Q: The site on the DUF5675 domain-containing protein from Thermoflexibacter ruber presents a strand edge with backbone groups free to hydrogen-bond, among a mix of greasy and polar side chains. How can an 82-residue minibinder satisfy both kinds of chemistry?

The target is: MKAYKVEGIYCIQQEEKKEGIDSCKVILNVYHRVSGKPITNGTAFFSNVLKIEILNGQAIGNIPVGKYDIGITNLNSLPFSIKGLKLINKKLVVINCYLGNSLQF

The starting binder is: SLLAHLAEELREAARKLKETGKPISFEIVVGAREGEEVEEEEFELKGKNGKMPIIIKSSADPEEREAFARVVREEAKKFEAQ

The two are predicted to dock like this:
């Protein structure tokens, strides 16, 4: 297999947050790419140092500042990743992630 | 559809900017491959209460990139007309 993979399709909204001690509030909204419906369960990994469960299509957490590779696993999804995302103190970051299904072509 | 969902997300972010005036930025990443050249295109939604920079990062598929860019241009035009 080739070492490279297409990064997922996603959009990021960032806004200032007045509270935070070396942390970034992150909201991941996870959708099926074609239907747009929420992917209700799965796990989000932040550079293998943190994981947050995806419940009802969302993973929410306060993540320490740093640069992360974000991976999402779900039973029926193709691989999805975000590479090298910098999370900065006192920010709210909302990421909408659009995953392909492994059984859909 | 993905593009329709994107348009709705842009409208929601623009509404927040209009209502709160809080700085918001928006970035769209489309299918970039590791090691491939990623093109960036910058846009801006300008309003009376502030502006929201928008960046599209994509691999070199002009048709796919243009579809996303068209959505962004349409929403920017609507927002400015308000």
């Amino acid at each position: 297999m080739k070492a490279y993979k297409v990064e997922g399709i996603y959009c990021i909204q960032q806004e200032e947050k007045k509270e935070g001690i070396d942390s970034c509030k992150v909201i991941l909204n996870v959708y099926h790419r074609v239907s747009g419906k929420p992917i209700t369960n799965g796990t989000a990994f932040f550079s293998n140092v943190l994981k947050i469960e995806i419940l009802n299509g969302q993973a929410i957490g306060n993540i320490p500042v740093g640069k992360y590779d974000i991976g999402i696993t779900n039973l029926n999804s193709l691989p999805f990743s975000i590479k090298g995302l910098k999370l900065i103190n006192k920010k709210l970051v909302v990421i909408n992630c659009y995953l392909g299904n492994s059984l859909q072509f | 559809s993905l593009l329709a969902h994107l348009a709705e997300e842009l409208r929601e972010a623009a509404r927040k900017l209009k209502e709160t005036g809080k700085p918001i930025s928006f970035e769209i990443v489309v299918g970039a491959r590791e090691g491939e050249e990623v093109e960036e295109e910058e846009f801006e939604l300008k309003g009376k209460n502030g502006k929201m920079p928008i960046i599209i990062k994509s691999s070199a598929d002009p048709e796919e990139r243009e579809a996303f860019a068209r959505v962004v241009r349409e929403e920017a035009k609507k927002f400015e007309a308000q």

A: It starts by pairing a strand with that edge and laying its first helix against target I9, C11, Y31 and Y98. Every structure and binding effect discussed here is computed, not measured.

Q: Each round mutates the working design, the best so far. Is L2→A/S25→T something I'd regret ordering?

A: Probably; predicted binding gets worse. Alanine keeps leucine's contact with target Y98 but loses I9, and new backbone bonds to target R33 and V34 apparently don't compensate. T25 keeps the backbone bond to target Q14. Neither mutation is tested alone here.

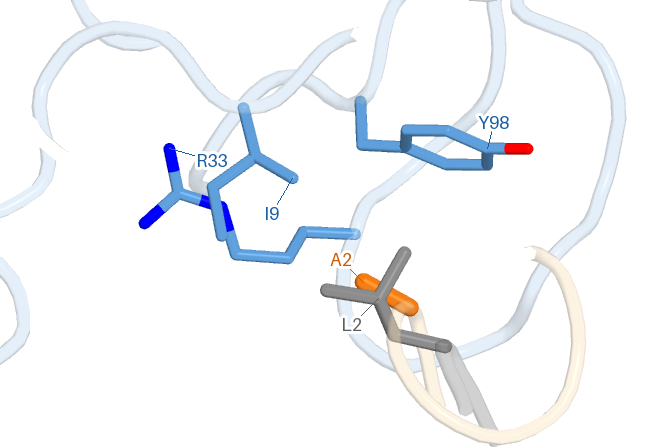
L2→A beside target I9, R33 and Y98, with the old side chain gray, the new one orange and target residues blue. Here and below, any dashes link polar atoms that lie close in one sampled model; the description keeps to bonds found in a majority of the models.

Q: What's the effect of E9→Q/S25→T?

A: Positive, by prediction, and this becomes the working design. E9 hydrogen-bonds to target Q13 and N96; glutamine keeps the N96 bond and also rests against that residue, while binder L2 gains contact with target R33. T25 pairs as serine does, so perhaps the neutral amide is what helps.

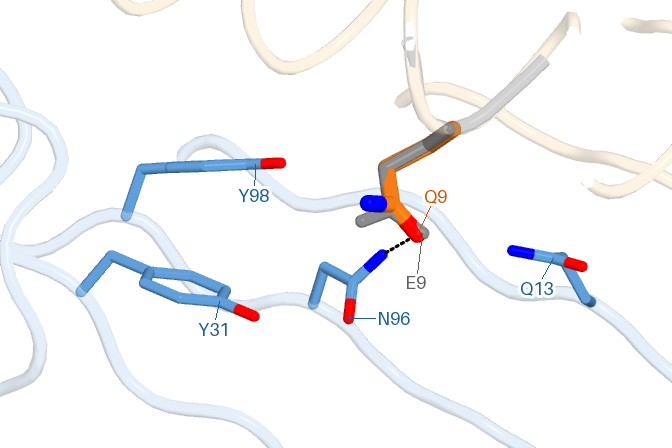
E9→Q among target Q13, Y31, N96 and Y98.

Q: Pick a word for binding with F26→A/A32→E: stronger or weaker?

A: Far weaker in the prediction, which cannot place the binder reliably. Alanine removes the ring covering target C11 and Q13, and glutamate brings negative charge near target E7. Either could be responsible.

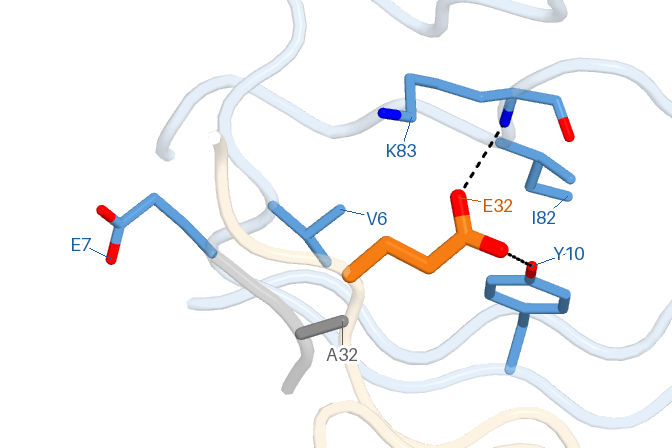
A32→E near target V6, E7, Y10, I82 and K83.

Q: Relative to the working design, is the binder with R33→Y tighter or looser?

A: Neither; predicted affinity is about equal, so arginine stays. It only grazes target Y4, K5 and V6, whereas tyrosine lies against target K2, Y4 and K5. Extra contact need not bring a benefit.

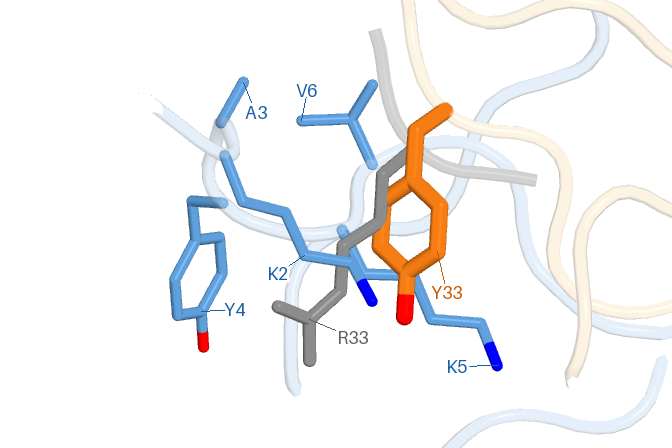
R33→Y alongside target K2, Y4, K5 and V6.

Q: With H5→V/I28→Y, would the binder hold on more firmly?

A: No, it is predicted to hold much less firmly, with no dependable bound arrangement. Valine cannot supply histidine's hydrogen bond to target Y98 and may not reach target Y31. Tyrosine might also crowd the spot where I28 skims target Y10 and C11.

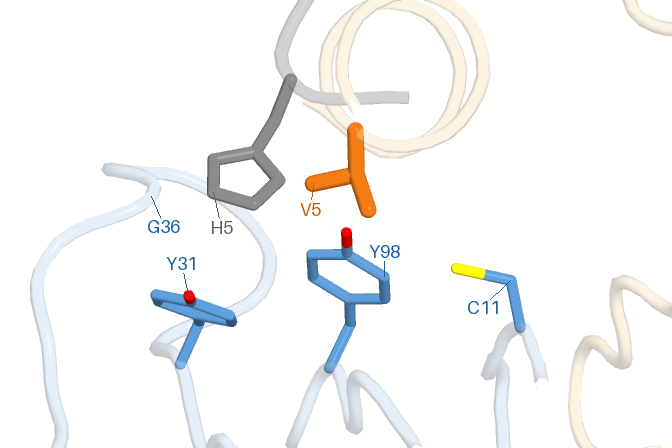
H5→V, laid onto the earlier design's pose, with target C11, Y31, G36 and Y98.

Q: Would L2→H/E64→W strengthen the grip?

A: No, it weakens the modelled grip. Histidine retains leucine's contacts with target I9, R33 and Y98 and adds a backbone bond, while tryptophan loses E64's faint touch on target I9. Other contacts appear too, so the interface doesn't readily explain the drop.

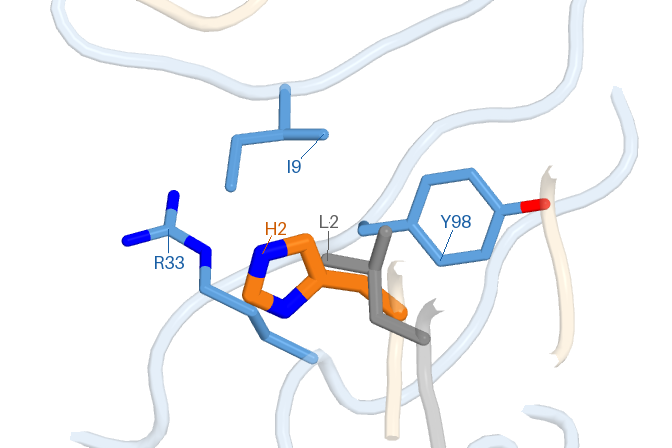
L2→H against target I9, R33 and Y98.

Q: Would I regret ordering F26→L/R33→L?

A: Probably; computed binding is far worse and the binder's placement becomes uncertain. Binder R33 only brushes the target, while F26 sits on target C11 and Q13. Both rounds replacing F26 fare badly, suggesting its ring matters, though neither isolates it.

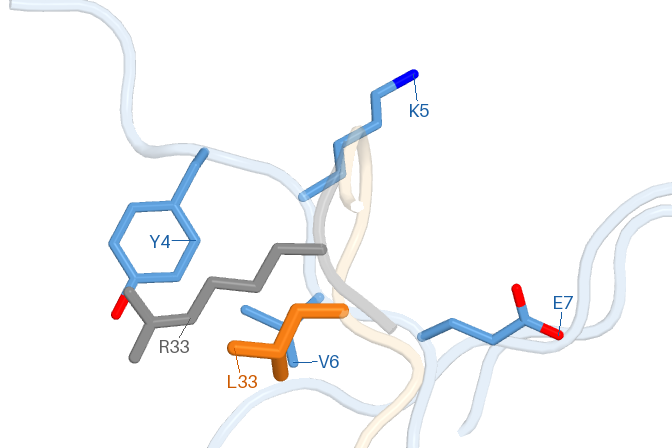
R33→L, laid onto the earlier design's pose, with target Y4, K5, V6 and E7.

Q: What does H5→R do for binding?

A: The predicted effect is positive, and R5 is carried forward. Arginine still lies against target Y31 and Y98, but trades the hydrogen bond to Y98 for one to the backbone of target G36. Its length plausibly lets it cover the rings and reach the loop. Binder A13 and I24 also gain contact with target Q13.

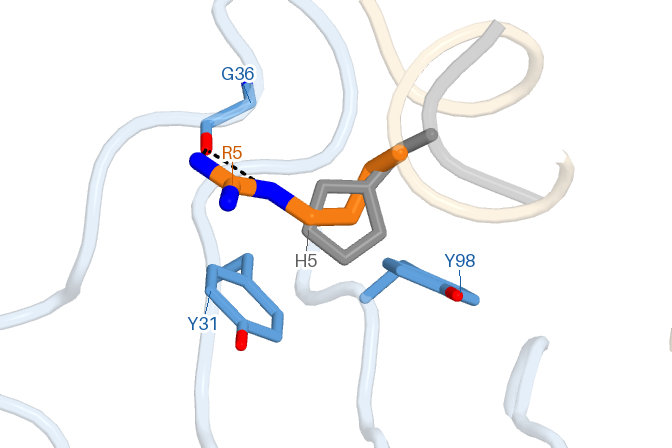
H5→R with target Y31, G36 and Y98.

Q: Stronger or weaker with T25→L/E34→L?

A: Much weaker, as modelled. The backbone bond from position 25 to target Q14 survives, but L34 loses glutamate's contact with target V6. That loss may contribute, as may leucine's lower preference for strands.

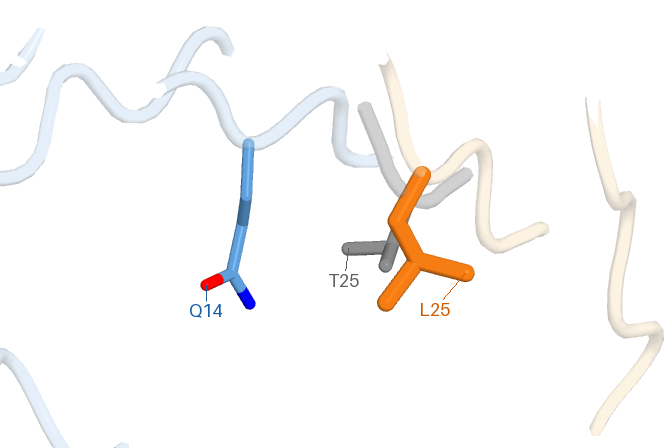
T25→L opposite target Q14.

Q: Is I24→Q/T25→R tighter or looser than the working design?

A: Looser, by prediction. Glutamine replaces isoleucine's nonpolar contact with target Q13 by hydrogen bonds to Q13 and E15, and R25 still pairs with target Q14. The new bonds may not repay the cost of shedding water.

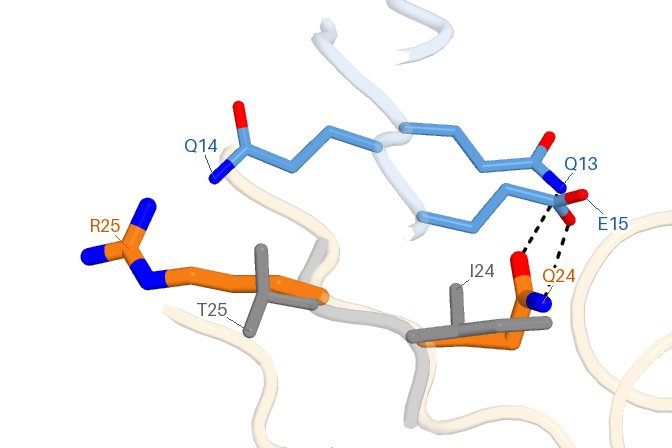
I24→Q/T25→R beside target Q13, Q14 and E15.

Q: Would the binder hold more firmly with V30→M?

A: No, less firmly in the model. Valine lightly touches target G8 and I9, methionine only I9. Binder R5 also leaves target Y31 and moves its hydrogen bonding from G36 to V34 and S35. Compact, branched valine may support the strand better.

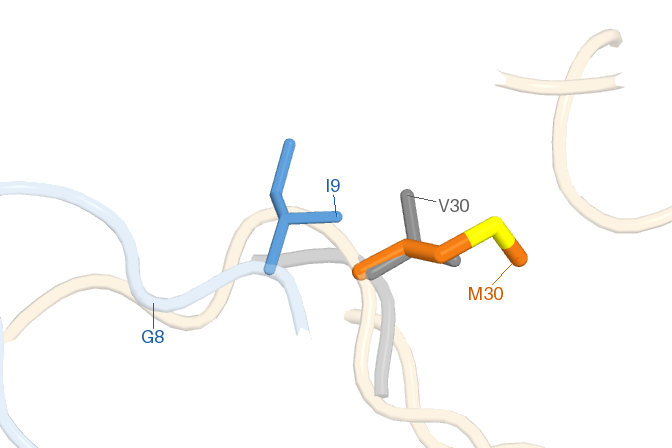
V30→M near target G8 and I9.

Q: Would L2→V/R33→K strengthen the grip?

A: No, predicted binding stays roughly level, and neither is kept. Valine keeps target Y98 and the backbone bond to target R33, but gives up side-chain contact with I9 and R33 while gaining Y4. Lysine exchanges contact with target K5 for a glancing one with E7.

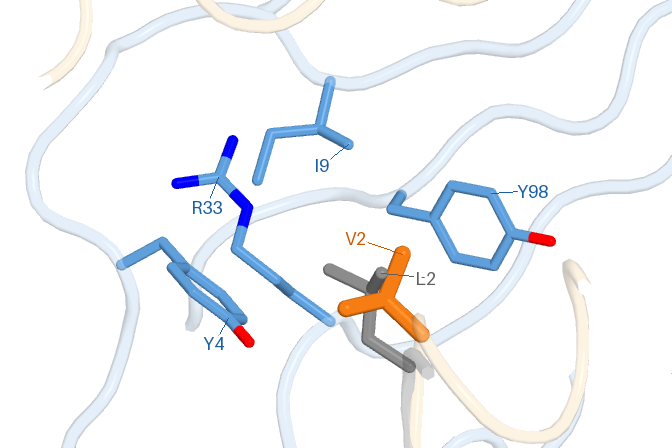
L2→V among target Y4, I9, R33 and Y98.

Q: Is L2→A/A32→N an order I'd regret?

A: No, computed binding improves, and both join the working design. Asparagine keeps the backbone bond to target E7, drops that to V6, and hydrogen-bonds to the backbone of target S81. A2 loses target I9, while binder S1 pairs with target V34. Since L2→A is part of an earlier losing pair, N32 seems the likelier contributor, but it isn't isolated.

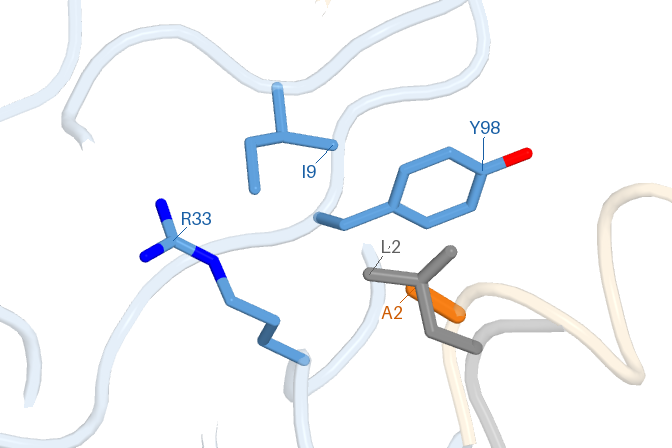
L2→A next to target I9, R33 and Y98.

Q: What's the effect of reverting with T25→S?

A: Neutral, by prediction, so threonine stays. Both make the same backbone bond to target Q14. This hints that E9→Q drives the earlier gain, although the surrounding sequence now differs.

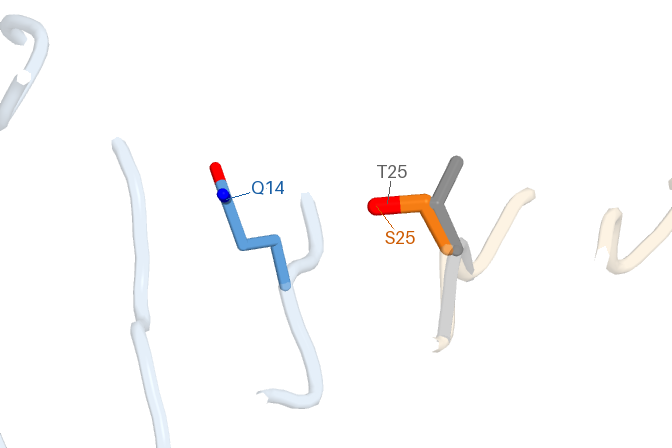
T25→S across from target Q14.

Q: Which word fits L3→I/N32→M, stronger or weaker?

A: Weaker, by a large predicted margin. Position 3 has no lasting target contact either way. Methionine leans on target E7 but loses the bond to S81, and binder Q9 loses a bond it by now makes to target Y98. That fits a need for asparagine's amide, though I3 could also disturb the helix.

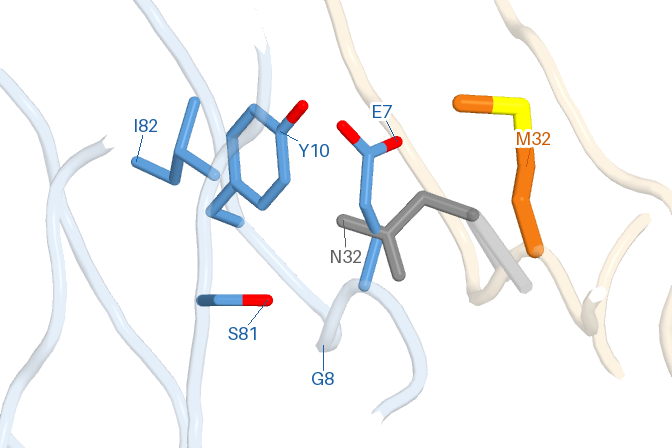
N32→M amid target E7, G8, Y10, S81 and I82.

Q: Tighter or looser with Q9→D/E27→W?

A: Far looser, as computed. Aspartate bonds to target N96 but loses glutamine's bond to Y98. Tryptophan keeps the backbone pairing with target I12 and adds side-chain contact there, while binder L6 comes off target C11. An acid may suit position 9 poorly, but the two mutations aren't separated.

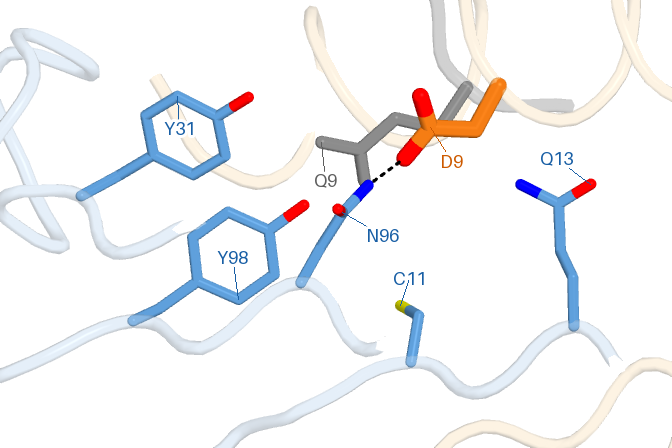
Q9→D with target C11, Q13, Y31, N96 and Y98.

Q: Given T25→I/A67→F, would the binder hold more firmly?

A: No, it is expected to hold less firmly. I25 still pairs with target Q14, and position 67 stays without stable target contact. Yet the binder shifts, and its first two residues lose their backbone bonds to target R33, V34 and S35. Added bulk within the binder might cause this.

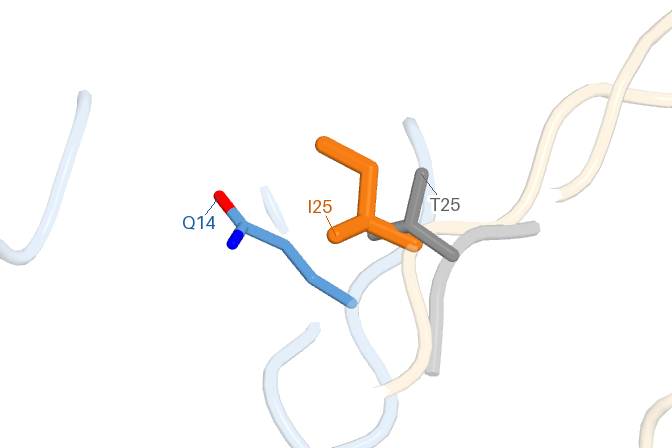
T25→I facing target Q14.

Q: Would G31→P strengthen the grip?

A: No, it greatly weakens the predicted grip. Proline touches target G8 and I9 but loses glycine's backbone bond to G8. Its missing amide hydrogen and rigid ring probably disrupt the pairing.

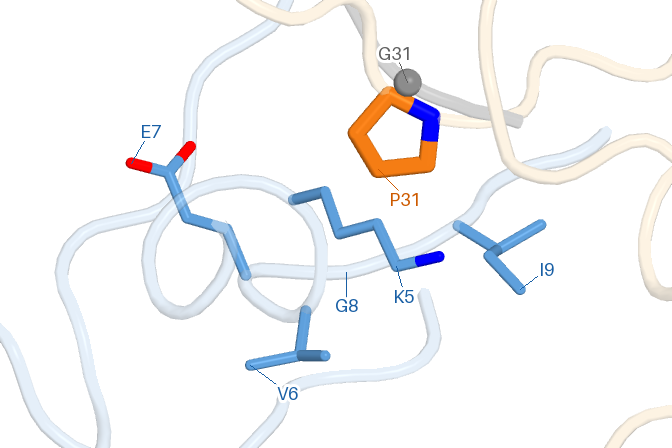
G31→P along target E7, G8 and I9.

Q: Which design comes out best overall?

A: The one carrying L2→A/H5→R/E9→Q/S25→T/A32→N, predicted to bind far better than the start, with a confidently modelled interface.

Its sequence is: SALARLAEQLREAARKLKETGKPITFEIVVGNREGEEVEEEEFELKGKNGKMPIIIKSSADPEEREAFARVVREEAKKFEAQ

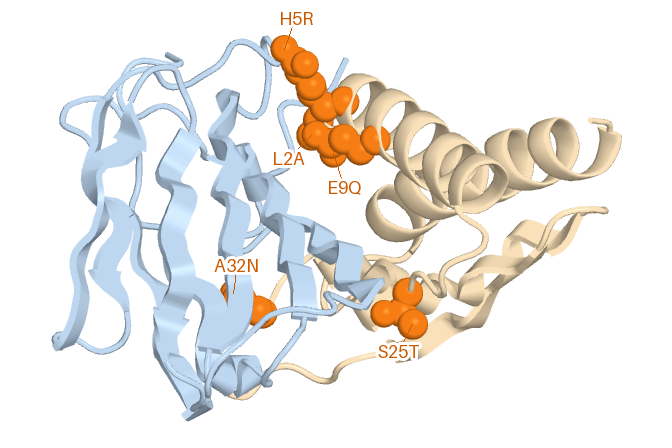
The final complex, with the target pale blue, the binder pale orange and side chains that differ from the start as orange spheres.

Q: So what does this target want from a binder?

A: The predictions favor backbone pairing from binder positions 25, 27, 29, 31 and 32 to target Q14, I12, Y10, G8 and E7. Along that stretch they prefer serine or threonine at 25, phenylalanine at 26 over target C11 and Q13, valine at 30, glycine at 31 and, probably, asparagine at 32 reaching target S81.

On the helix, they favor arginine at 5 across target Y31 and Y98, and a neutral amide at 9 beside target N96. Position 2 can be small. Binder L6 and F68 cover target C11 and I9, and K16 forms a salt bridge with target E15, though no round mutates these three.

They argue most directly against proline at 31 and methionine at 30. Paired mutations also suggest avoiding large side chains at 25, acids at 9, and any loss of the ring at 26.